# Fitting an antibody to a DUF4926 protein

An arginine, on a loop beside a sheet of greasy and acidic side chains, marks this site on a DUF4926 domain-containing protein from Gammaproteobacteria. The binder is an antibody Fv. All structures and outcomes here come from computational prediction of the interface, not measurement.

Target: MCLGCFKSLREYDVVKVITEVKEQPKIEIGDIGTILLIFNNGEAFEVENILNNGDTKWQSTLTRKQIKWVKASE

Starting design: VH: QVKLVESGGGVVQPGRSLRLSCEASGFTLNRDIIHWVRQAPGKGLEWVAVITYFRNNAYYADSVKGRFTISRDNSKNTVFMQMDSLRAEDTAVYYCHRSRPGDSAPSQYWGQGTLVTVSS VL: DIQMTQSPSTLSASVGDRVTITCRASQSIDIWLAWYQQKAGKAPKLLIYKASLLISGVPSRFSGSGSETDFTLTISSLQPDDVATYYCQQTLTVPRTFGQGTKVEIK

Predicted structure:
Amino acid sequence: MCLGCFKSLREYDVVKVITEVKEQPKIEIGDIGTILLIFNNGEAFEVENILNNGDTKWQSTLTRKQIKWVKASE
Amino acid sequence: QVKLVESGGGVVQPGRSLRLSCEASGFTLNRDIIHWVRQAPGKGLEWVAVITYFRNNAYYADSVKGRFTISRDNSKNTVFMQMDSLRAEDTAVYYCHRSRPGDSAPSQYWGQGTLVTVSS
Amino acid sequence: DIQMTQSPSTLSASVGDRVTITCRASQSIDIWLAWYQQKAGKAPKLLIYKASLLISGVPSRFSGSGSETDFTLTISSLQPDDVATYYCQQTLTVPRTFGQGTKVEIK
Repeated sequence: MCLGCFKSLREYDVVKVITEVKEQPKIEIGDIGTILLIFNNGEAFEVENILNNGDTKWQSTLTRKQIKWVKASE
Repeated sequence: QVKLVESGGGVVQPGRSLRLSCEASGFTLNRDIIHWVRQAPGKGLEWVAVITYFRNNAYYADSVKGRFTISRDNSKNTVFMQMDSLRAEDTAVYYCHRSRPGDSAPSQYWGQGTLVTVSS
Repeated sequence: DIQMTQSPSTLSASVGDRVTITCRASQSIDIWLAWYQQKAGKAPKLLIYKASLLISGVPSRFSGSGSETDFTLTISSLQPDDVATYYCQQTLTVPRTFGQGTKVEIK
């Protein structure tokens, strides 16, 4: 079991998109995001991808299976 | 100094509307997440809603869903909560508070609250 | 939604007493629990976050413990300034639900 796969995620943790996100072609596999909110008792996450210039590329609700933990908020 | 100021409360009859404001002072709203919490007189705290900072993405407690709408206007440094179809059980002091990525503690900065009274 | 159950509803104790307030979550919230103090007519004040971390300026007589579903706020030696209502809040997930509150009084 890897730390980033099924661990309880926290607000502002950095995650990576690991699956296709249907109906949202702006969201690409490999995109890095920050968790802003957590829903459904830890099953869904509001995630934001920020471009290098600080602008938001996308913000969307993703499921636990669509993301992988990268690092803690701190 | 960082602070939030709620305003727009008042006395209204059931079925009417009010618009609350949460204005930031001492900082500029940009990547701030704003939560609303309410407290009925003599009762406990109840979480009401949250807005993030992209395209007015907002989420609501079931008790207010469909009746309350949060919006954000960064040019006015303010988050608004439109409260429609008000009911007696919406009577409360309404507080806003913020969080942002990088803060060590949640919910550290609260406003003073604004009172909404819904009665015939 | 995660329900938070606080006990007792009201607590009376003498100055100097050890006071314990409990908070139980309907499902695991790991350590994502906050404690607030609210004095009459005032906004809530955050005391503790992540179950056990004191906010700067909070007296050291306050402490928090617990994880998963069972959490405790302790005042090691109750002072008159501690008369207030105390709330727990789970901060893991939206909606960020509160306990019903515990009113602490001096005998």

H: and L: mark the binder's heavy and light chains, each numbered sequentially. Unprefixed residues are the target's.

## Trial 1

Problem: Would H:asparagine 57 to threonine, H:serine 104 to arginine and L:arginine 96 to lysine give weaker or stronger predicted binding than the starting design?

Solution: Stronger, making this the current lead. In CDR-H2, H:Thr57 gives up a hydrogen bond to Glu46. In CDR-L3, L:Lys96 preserves the Glu11 salt bridge, while CDR-H3's H:Arg104 makes no lasting contact. L:Asp30 and L:Leu92 newly pack against Arg10, which may help, but no single replacement can be credited.

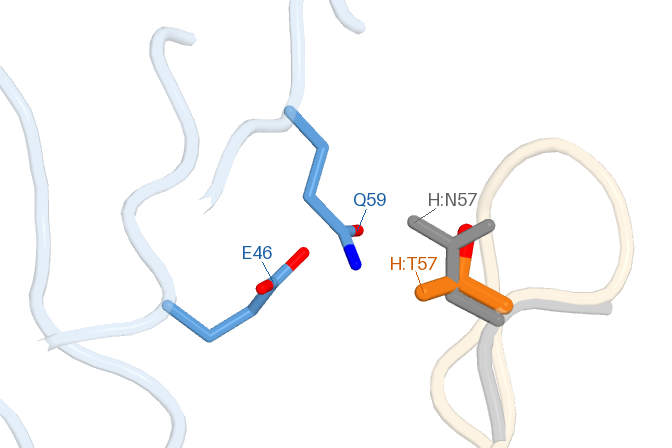
H:asparagine 57 to threonine near Glu46 and Gln59, with old side chain gray, new orange and target blue. Dashes in these pictures mark polar contacts in a single prediction; some don't hold up in repeat predictions, and the text doesn't count them.

## Trial 2

Problem: Do H:tyrosine 53 to tryptophan and L:aspartate 30 to alanine sacrifice predicted binding strength?

Solution: No, it is roughly preserved, and the current lead stays. In CDR-H2, tryptophan reproduces tyrosine's packing against Leu36 and Glu48 and its Glu48 hydrogen bond. Alanine removes a CDR-L1 salt bridge to Arg10, at no evident net cost.

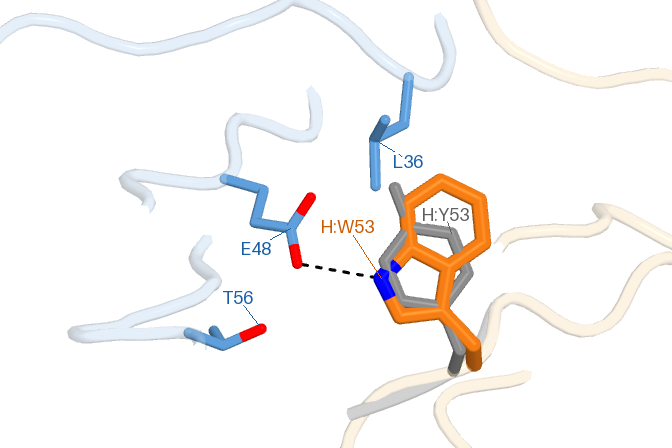
H:tyrosine 53 to tryptophan, with Leu36, Glu48 and Thr56.

## Trial 3

Problem: Are H:threonine 57 to aspartate and H:tyrosine 59 to asparagine predicted to improve on the current lead?

Solution: No, they are a large step backward, with no reliable pose. H:Tyr59, in CDR-H2, had covered Leu37 and Phe39 and hydrogen-bonded to Glu46 and Thr61. Losing that ring while placing an acid near Glu46 is a plausible cause.

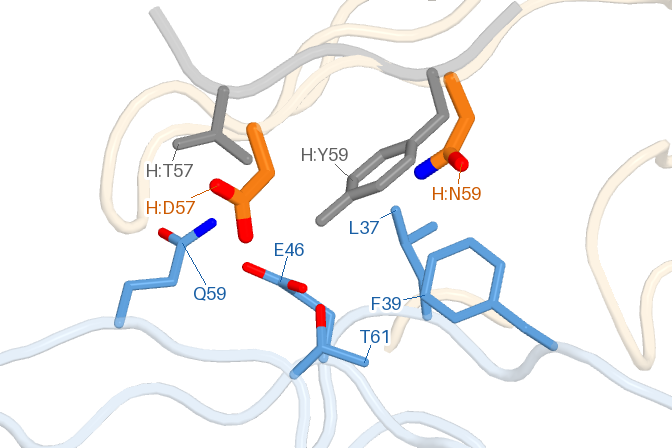
Both replacements laid onto the earlier pose, with Leu37, Phe39, Glu46, Gln59 and Thr61.

## Trial 4

Problem: Should H:threonine 52 to serine be prioritized?

Solution: No, predicted binding falls. Serine keeps this CDR-H2 position's hydrogen bond to Gln59 but stops packing against Leu36 and Leu37. Threonine's methyl group apparently matters against these leucines.

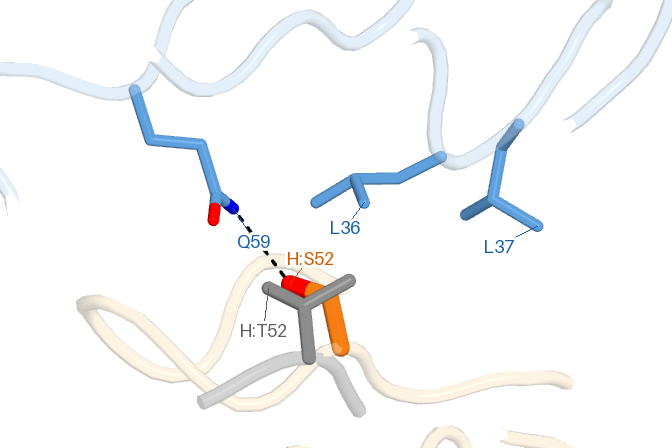
H:threonine 52 to serine, with Leu36, Leu37 and Gln59.

## Trial 5

Problem: Is the predicted effect of L:leucine 92 to glutamate on affinity positive, negative or null?

Solution: About null, so it is not kept. This CDR-L3 position trades packing against Arg10 for a salt bridge, perhaps an even exchange.

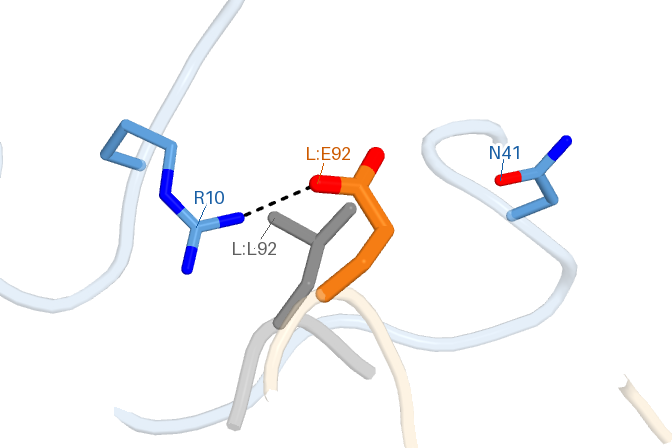
L:leucine 92 to glutamate, with Arg10 and Asn41.

## Trial 6

Problem: Could H:proline 101 to phenylalanine and L:tryptophan 32 to glutamate weaken the interaction?

Solution: Unlikely; predicted binding is similar, and the current lead stands. In CDR-L1, L:Glu32 retains packing against Arg10 and adds a salt bridge. In CDR-H3, H:Phe101 loses proline's contact with Tyr12, and H:Ser99 loses its hydrogen bond there. Gain and loss may cancel.

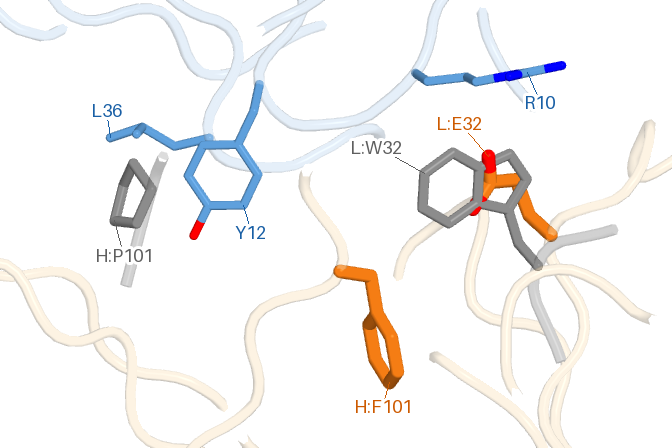
Both replacements, with Arg10, Tyr12 and Leu36.

## Trial 7

Problem: Would H:serine 99 to leucine with L:valine 94 to methionine bind more weakly or more strongly than the current lead?

Solution: Far more weakly, by prediction, and the model cannot place the binder reliably. Leucine cannot make serine's hydrogen bond from CDR-H3 to Tyr12. L:Val94, in CDR-L3, had nestled against Leu37 and Phe39, pairing backbones with Ile38; a longer side chain may not fit.

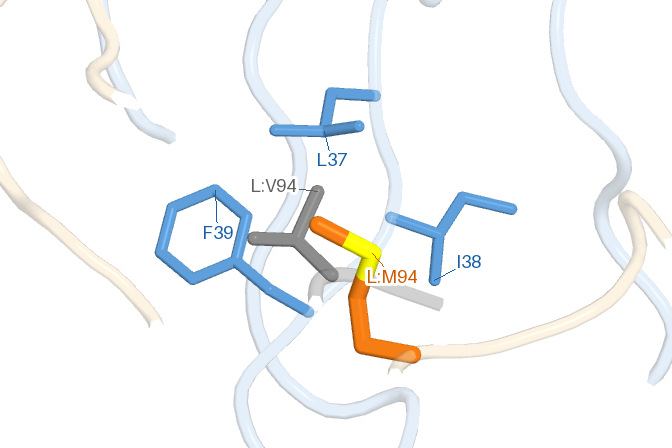
L:valine 94 to methionine, with Leu37, Ile38 and Phe39.

## Trial 8

Problem: Do H:isoleucine 33 to methionine and H:phenylalanine 54 to serine sacrifice binding strength?

Solution: Yes, the prediction worsens. Methionine extends CDR-H1's reach from Leu36 to Tyr12 and Leu37. However, serine in CDR-H2 abandons the ring's packing against Thr56 and merely grazes Gln59, while H:Arg31 loses its Glu48 salt bridge. These losses seem to dominate.

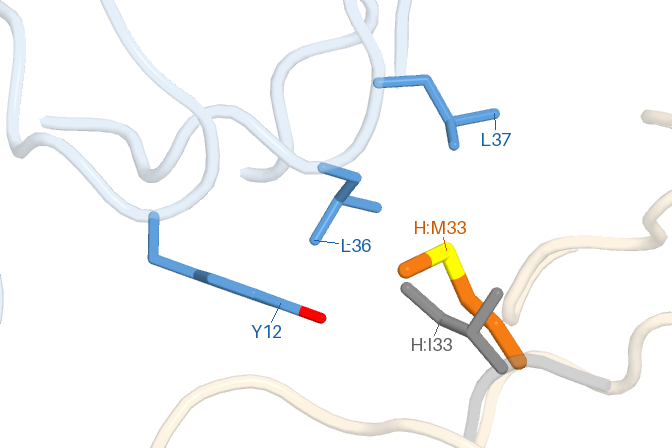
H:isoleucine 33 to methionine, with Tyr12, Leu36 and Leu37.

## Trial 9

Problem: Are L:threonine 93 to phenylalanine and L:lysine 96 to asparagine a predicted improvement?

Solution: No, a step backward. Phenylalanine spreads CDR-L3's packing from Ile38 to Asn41 and Gly42, but neutral asparagine forfeits the Glu11 salt bridge. H:Ser99 also releases Tyr12. The extra packing apparently cannot compensate.

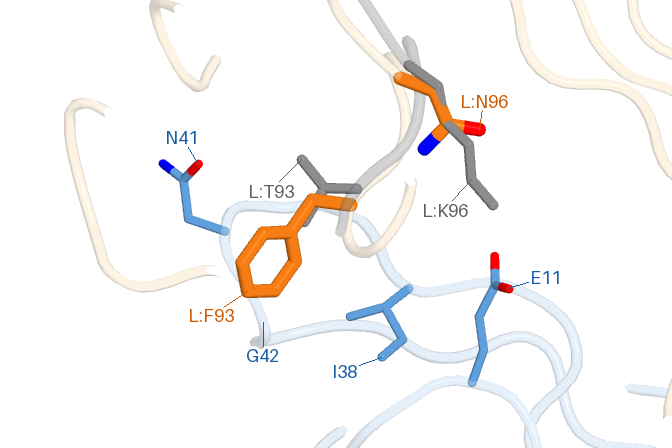
Both replacements, with Glu11, Ile38, Asn41 and Gly42.

## Trial 10

Problem: Does H:threonine 57 to leucine deserve priority?

Solution: No, modelled binding drops. Leucine packs against Gln59, which threonine only brushes, but H:Tyr59 loses its hydrogen bond to Thr61. A larger, greasy side chain may disturb this polar patch.

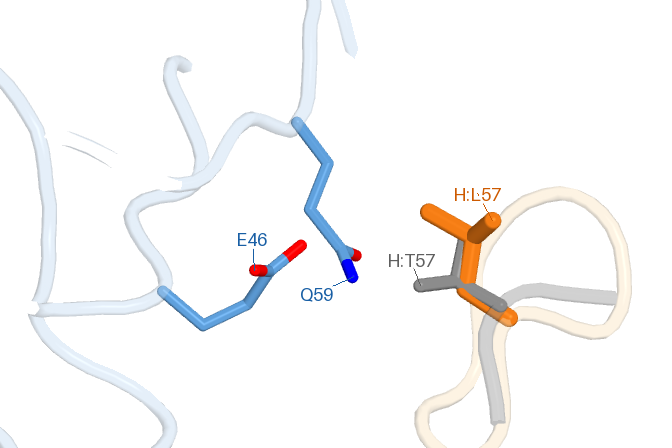
H:threonine 57 to leucine, with Glu46 and Gln59.

## Trial 11

Problem: Is the effect of L:tryptophan 32 to glutamate alone positive, negative or null?

Solution: Positive for predicted affinity; this becomes the current lead. Glutamate packs against Arg10 as tryptophan did and also pairs with its charge. H:Pro101 gains contact with Leu36. This suggests that H:Phe101 masked the benefit in trial 6.

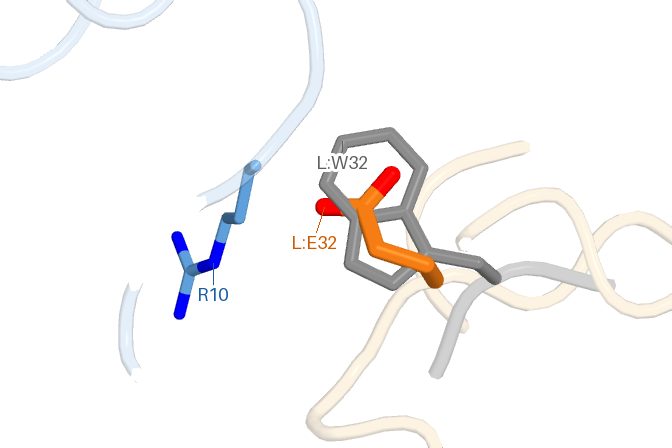
L:tryptophan 32 to glutamate, with Arg10.

## Trial 12

Problem: Could H:arginine 55 to leucine and H:threonine 57 to asparagine weaken the interaction?

Solution: Unlikely; it is expected to stay similar, and neither is kept. In CDR-H2, leucine loses arginine's hydrogen bond to the Gln59 backbone and most of its packing. Asparagine exchanges packing against Glu46 for a hydrogen bond, possibly compensating.

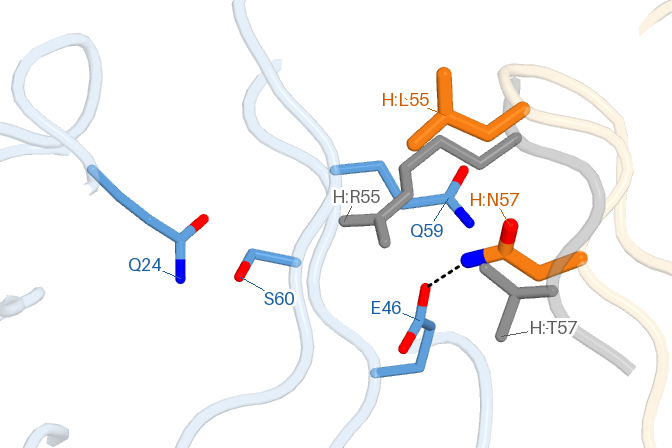
Both replacements, with Gln24, Glu46, Gln59 and Ser60.

## Trial 13

Problem: Would H:phenylalanine 54 to serine, H:tyrosine 59 to arginine and L:lysine 96 to serine make binding weaker or stronger?

Solution: Much weaker, the model predicts. H:Ser54 hydrogen-bonds to Gln59 but loses the ring's packing, H:Arg59 holds Phe39 but not Leu37, and L:Ser96 leaves Glu11 without its salt bridge. Each loss could contribute.

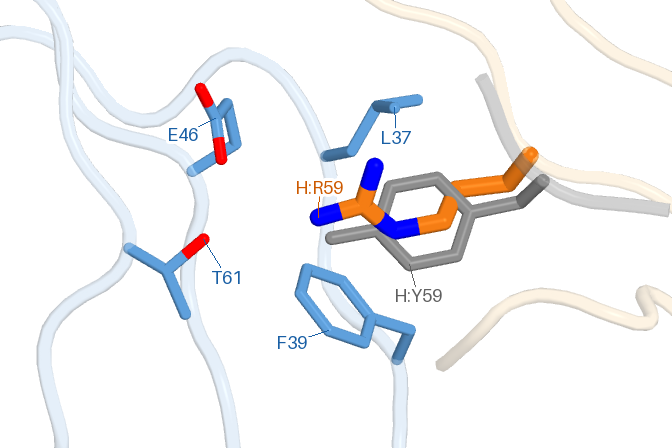
H:tyrosine 59 to arginine, with Leu37, Phe39, Glu46 and Thr61.

## Trial 14

Problem: Do H:phenylalanine 54 to proline, H:proline 101 to isoleucine and L:threonine 93 to glutamine sacrifice predicted strength?

Solution: Yes, strength declines. H:Ile101 preserves contact with Tyr12 and Leu36, but H:Pro54 loses Thr56 and L:Gln93 drops a hydrogen bond to the Ile38 backbone. H:Tyr53 also stops packing against Leu36 and Glu48, perhaps because the adjacent proline reshapes its loop.

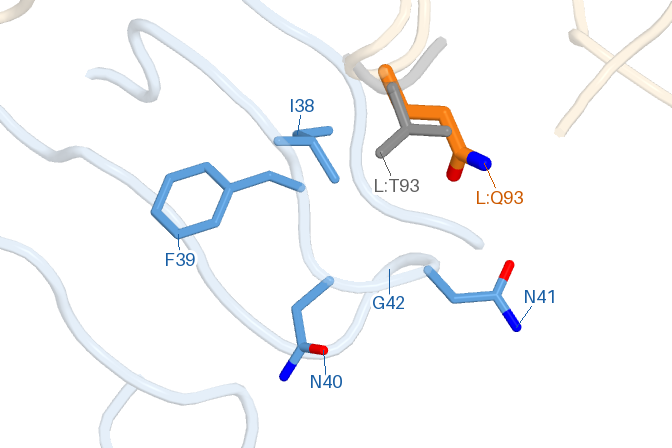
L:threonine 93 to glutamine, with Ile38, Phe39, Asn40, Asn41 and Gly42.

## Trial 15

Problem: Are H:arginine 55 to serine and H:asparagine 56 to phenylalanine predicted to improve on the current lead?

Solution: Yes, and both carry forward. H:Ser55 hydrogen-bonds to both Glu46 and Gln59, where arginine engaged only Gln59. L:Thr93 gains hydrogen bonds to the Asn40 and Asn41 backbone. Neither residue at H:56 holds the target, though phenylalanine could influence CDR-H2's shape.

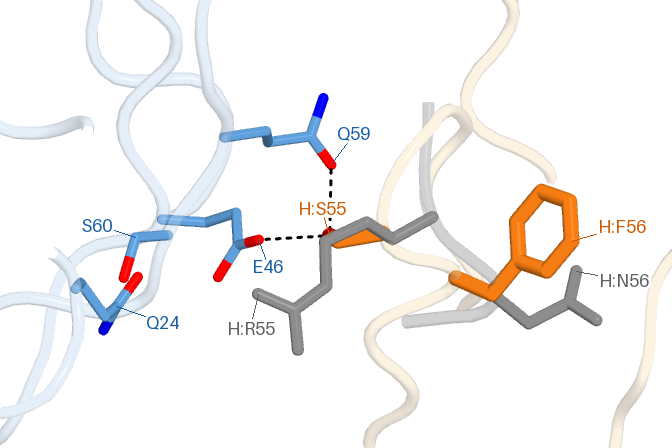
Both replacements, with Gln24, Glu46, Gln59 and Ser60.

## Trial 16

Problem: Should H:arginine 31 to serine, H:serine 55 to arginine and L:aspartate 30 to serine be prioritized?

Solution: No, predicted binding falls. The serines remove salt bridges from CDR-H1 to Glu48 and from CDR-L1 to Arg10, and H:Arg55 loses its hold on Glu46 and Gln59. The pose shifts, and a new bridge from H:Arg100 to Glu48 apparently falls short.

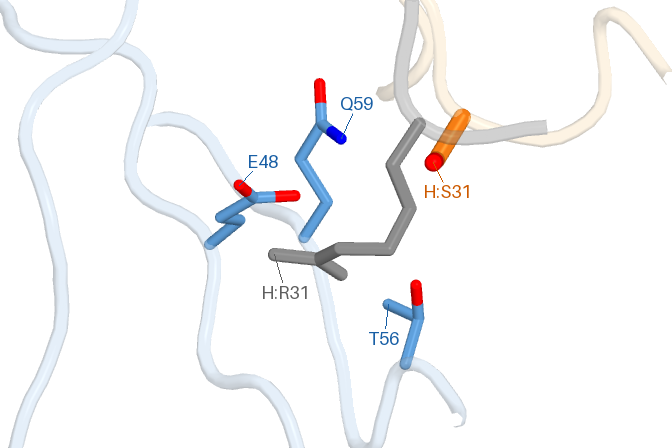
H:arginine 31 to serine, with the old binder laid onto the new pose beside Glu48, Thr56 and Gln59.

## Trial 17

Problem: Is the predicted effect of L:aspartate 30 to glutamate positive, negative or null?

Solution: Roughly null, so aspartate stays. The longer acid keeps the Arg10 salt bridge and hydrogen-bonds to Ser8, while L:Ile31 loses its packing against Arg10.

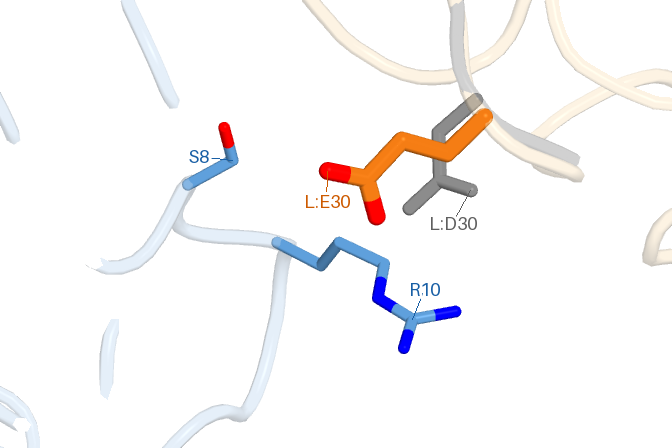
L:aspartate 30 to glutamate, with Ser8 and Arg10.

## What the target wants

The best design, from trial 15, also carries the replacements of trials 1 and 11. It is predicted to bind far better than the start, with a confidently modelled interface.

Final design: VH: QVKLVESGGGVVQPGRSLRLSCEASGFTLNRDIIHWVRQAPGKGLEWVAVITYFSFTAYYADSVKGRFTISRDNSKNTVFMQMDSLRAEDTAVYYCHRSRPGDRAPSQYWGQGTLVTVSS VL: DIQMTQSPSTLSASVGDRVTITCRASQSIDIELAWYQQKAGKAPKLLIYKASLLISGVPSRFSGSGSETDFTLTISSLQPDDVATYYCQQTLTVPKTFGQGTKVEIK

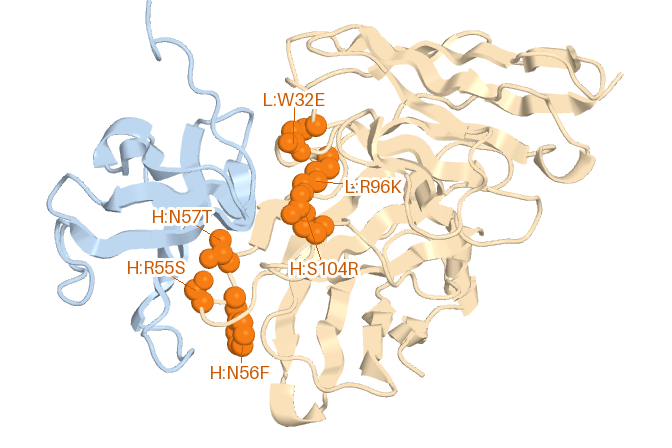
The final complex, with target pale blue, binder pale orange and changed side chains as orange spheres.

The predictions favor charge pairing: L:Glu32 with Arg10, supported by an acid at L:30, plus L:Lys96 with Glu11 and H:Arg31 with Glu48. Only the first is isolated as a gain.

Along the sheet, they favor aromatics at H:53, H:54 and H:59, and threonine's methyl at H:52 against Leu37. Small polar residues suit H:55 and H:57 beside Glu46 and Gln59. H:Ser99 and H:Pro101 hold Tyr12, while compact L:Thr93 and L:Val94 meet the backbone from Ile38 to Asn41.

They argue against serine at H:52 and leucine at H:57. On the less certain evidence of combined replacements, they also discourage removing the rings at H:54 or H:59, neutralizing L:96, or enlarging H:99, L:93 or L:94.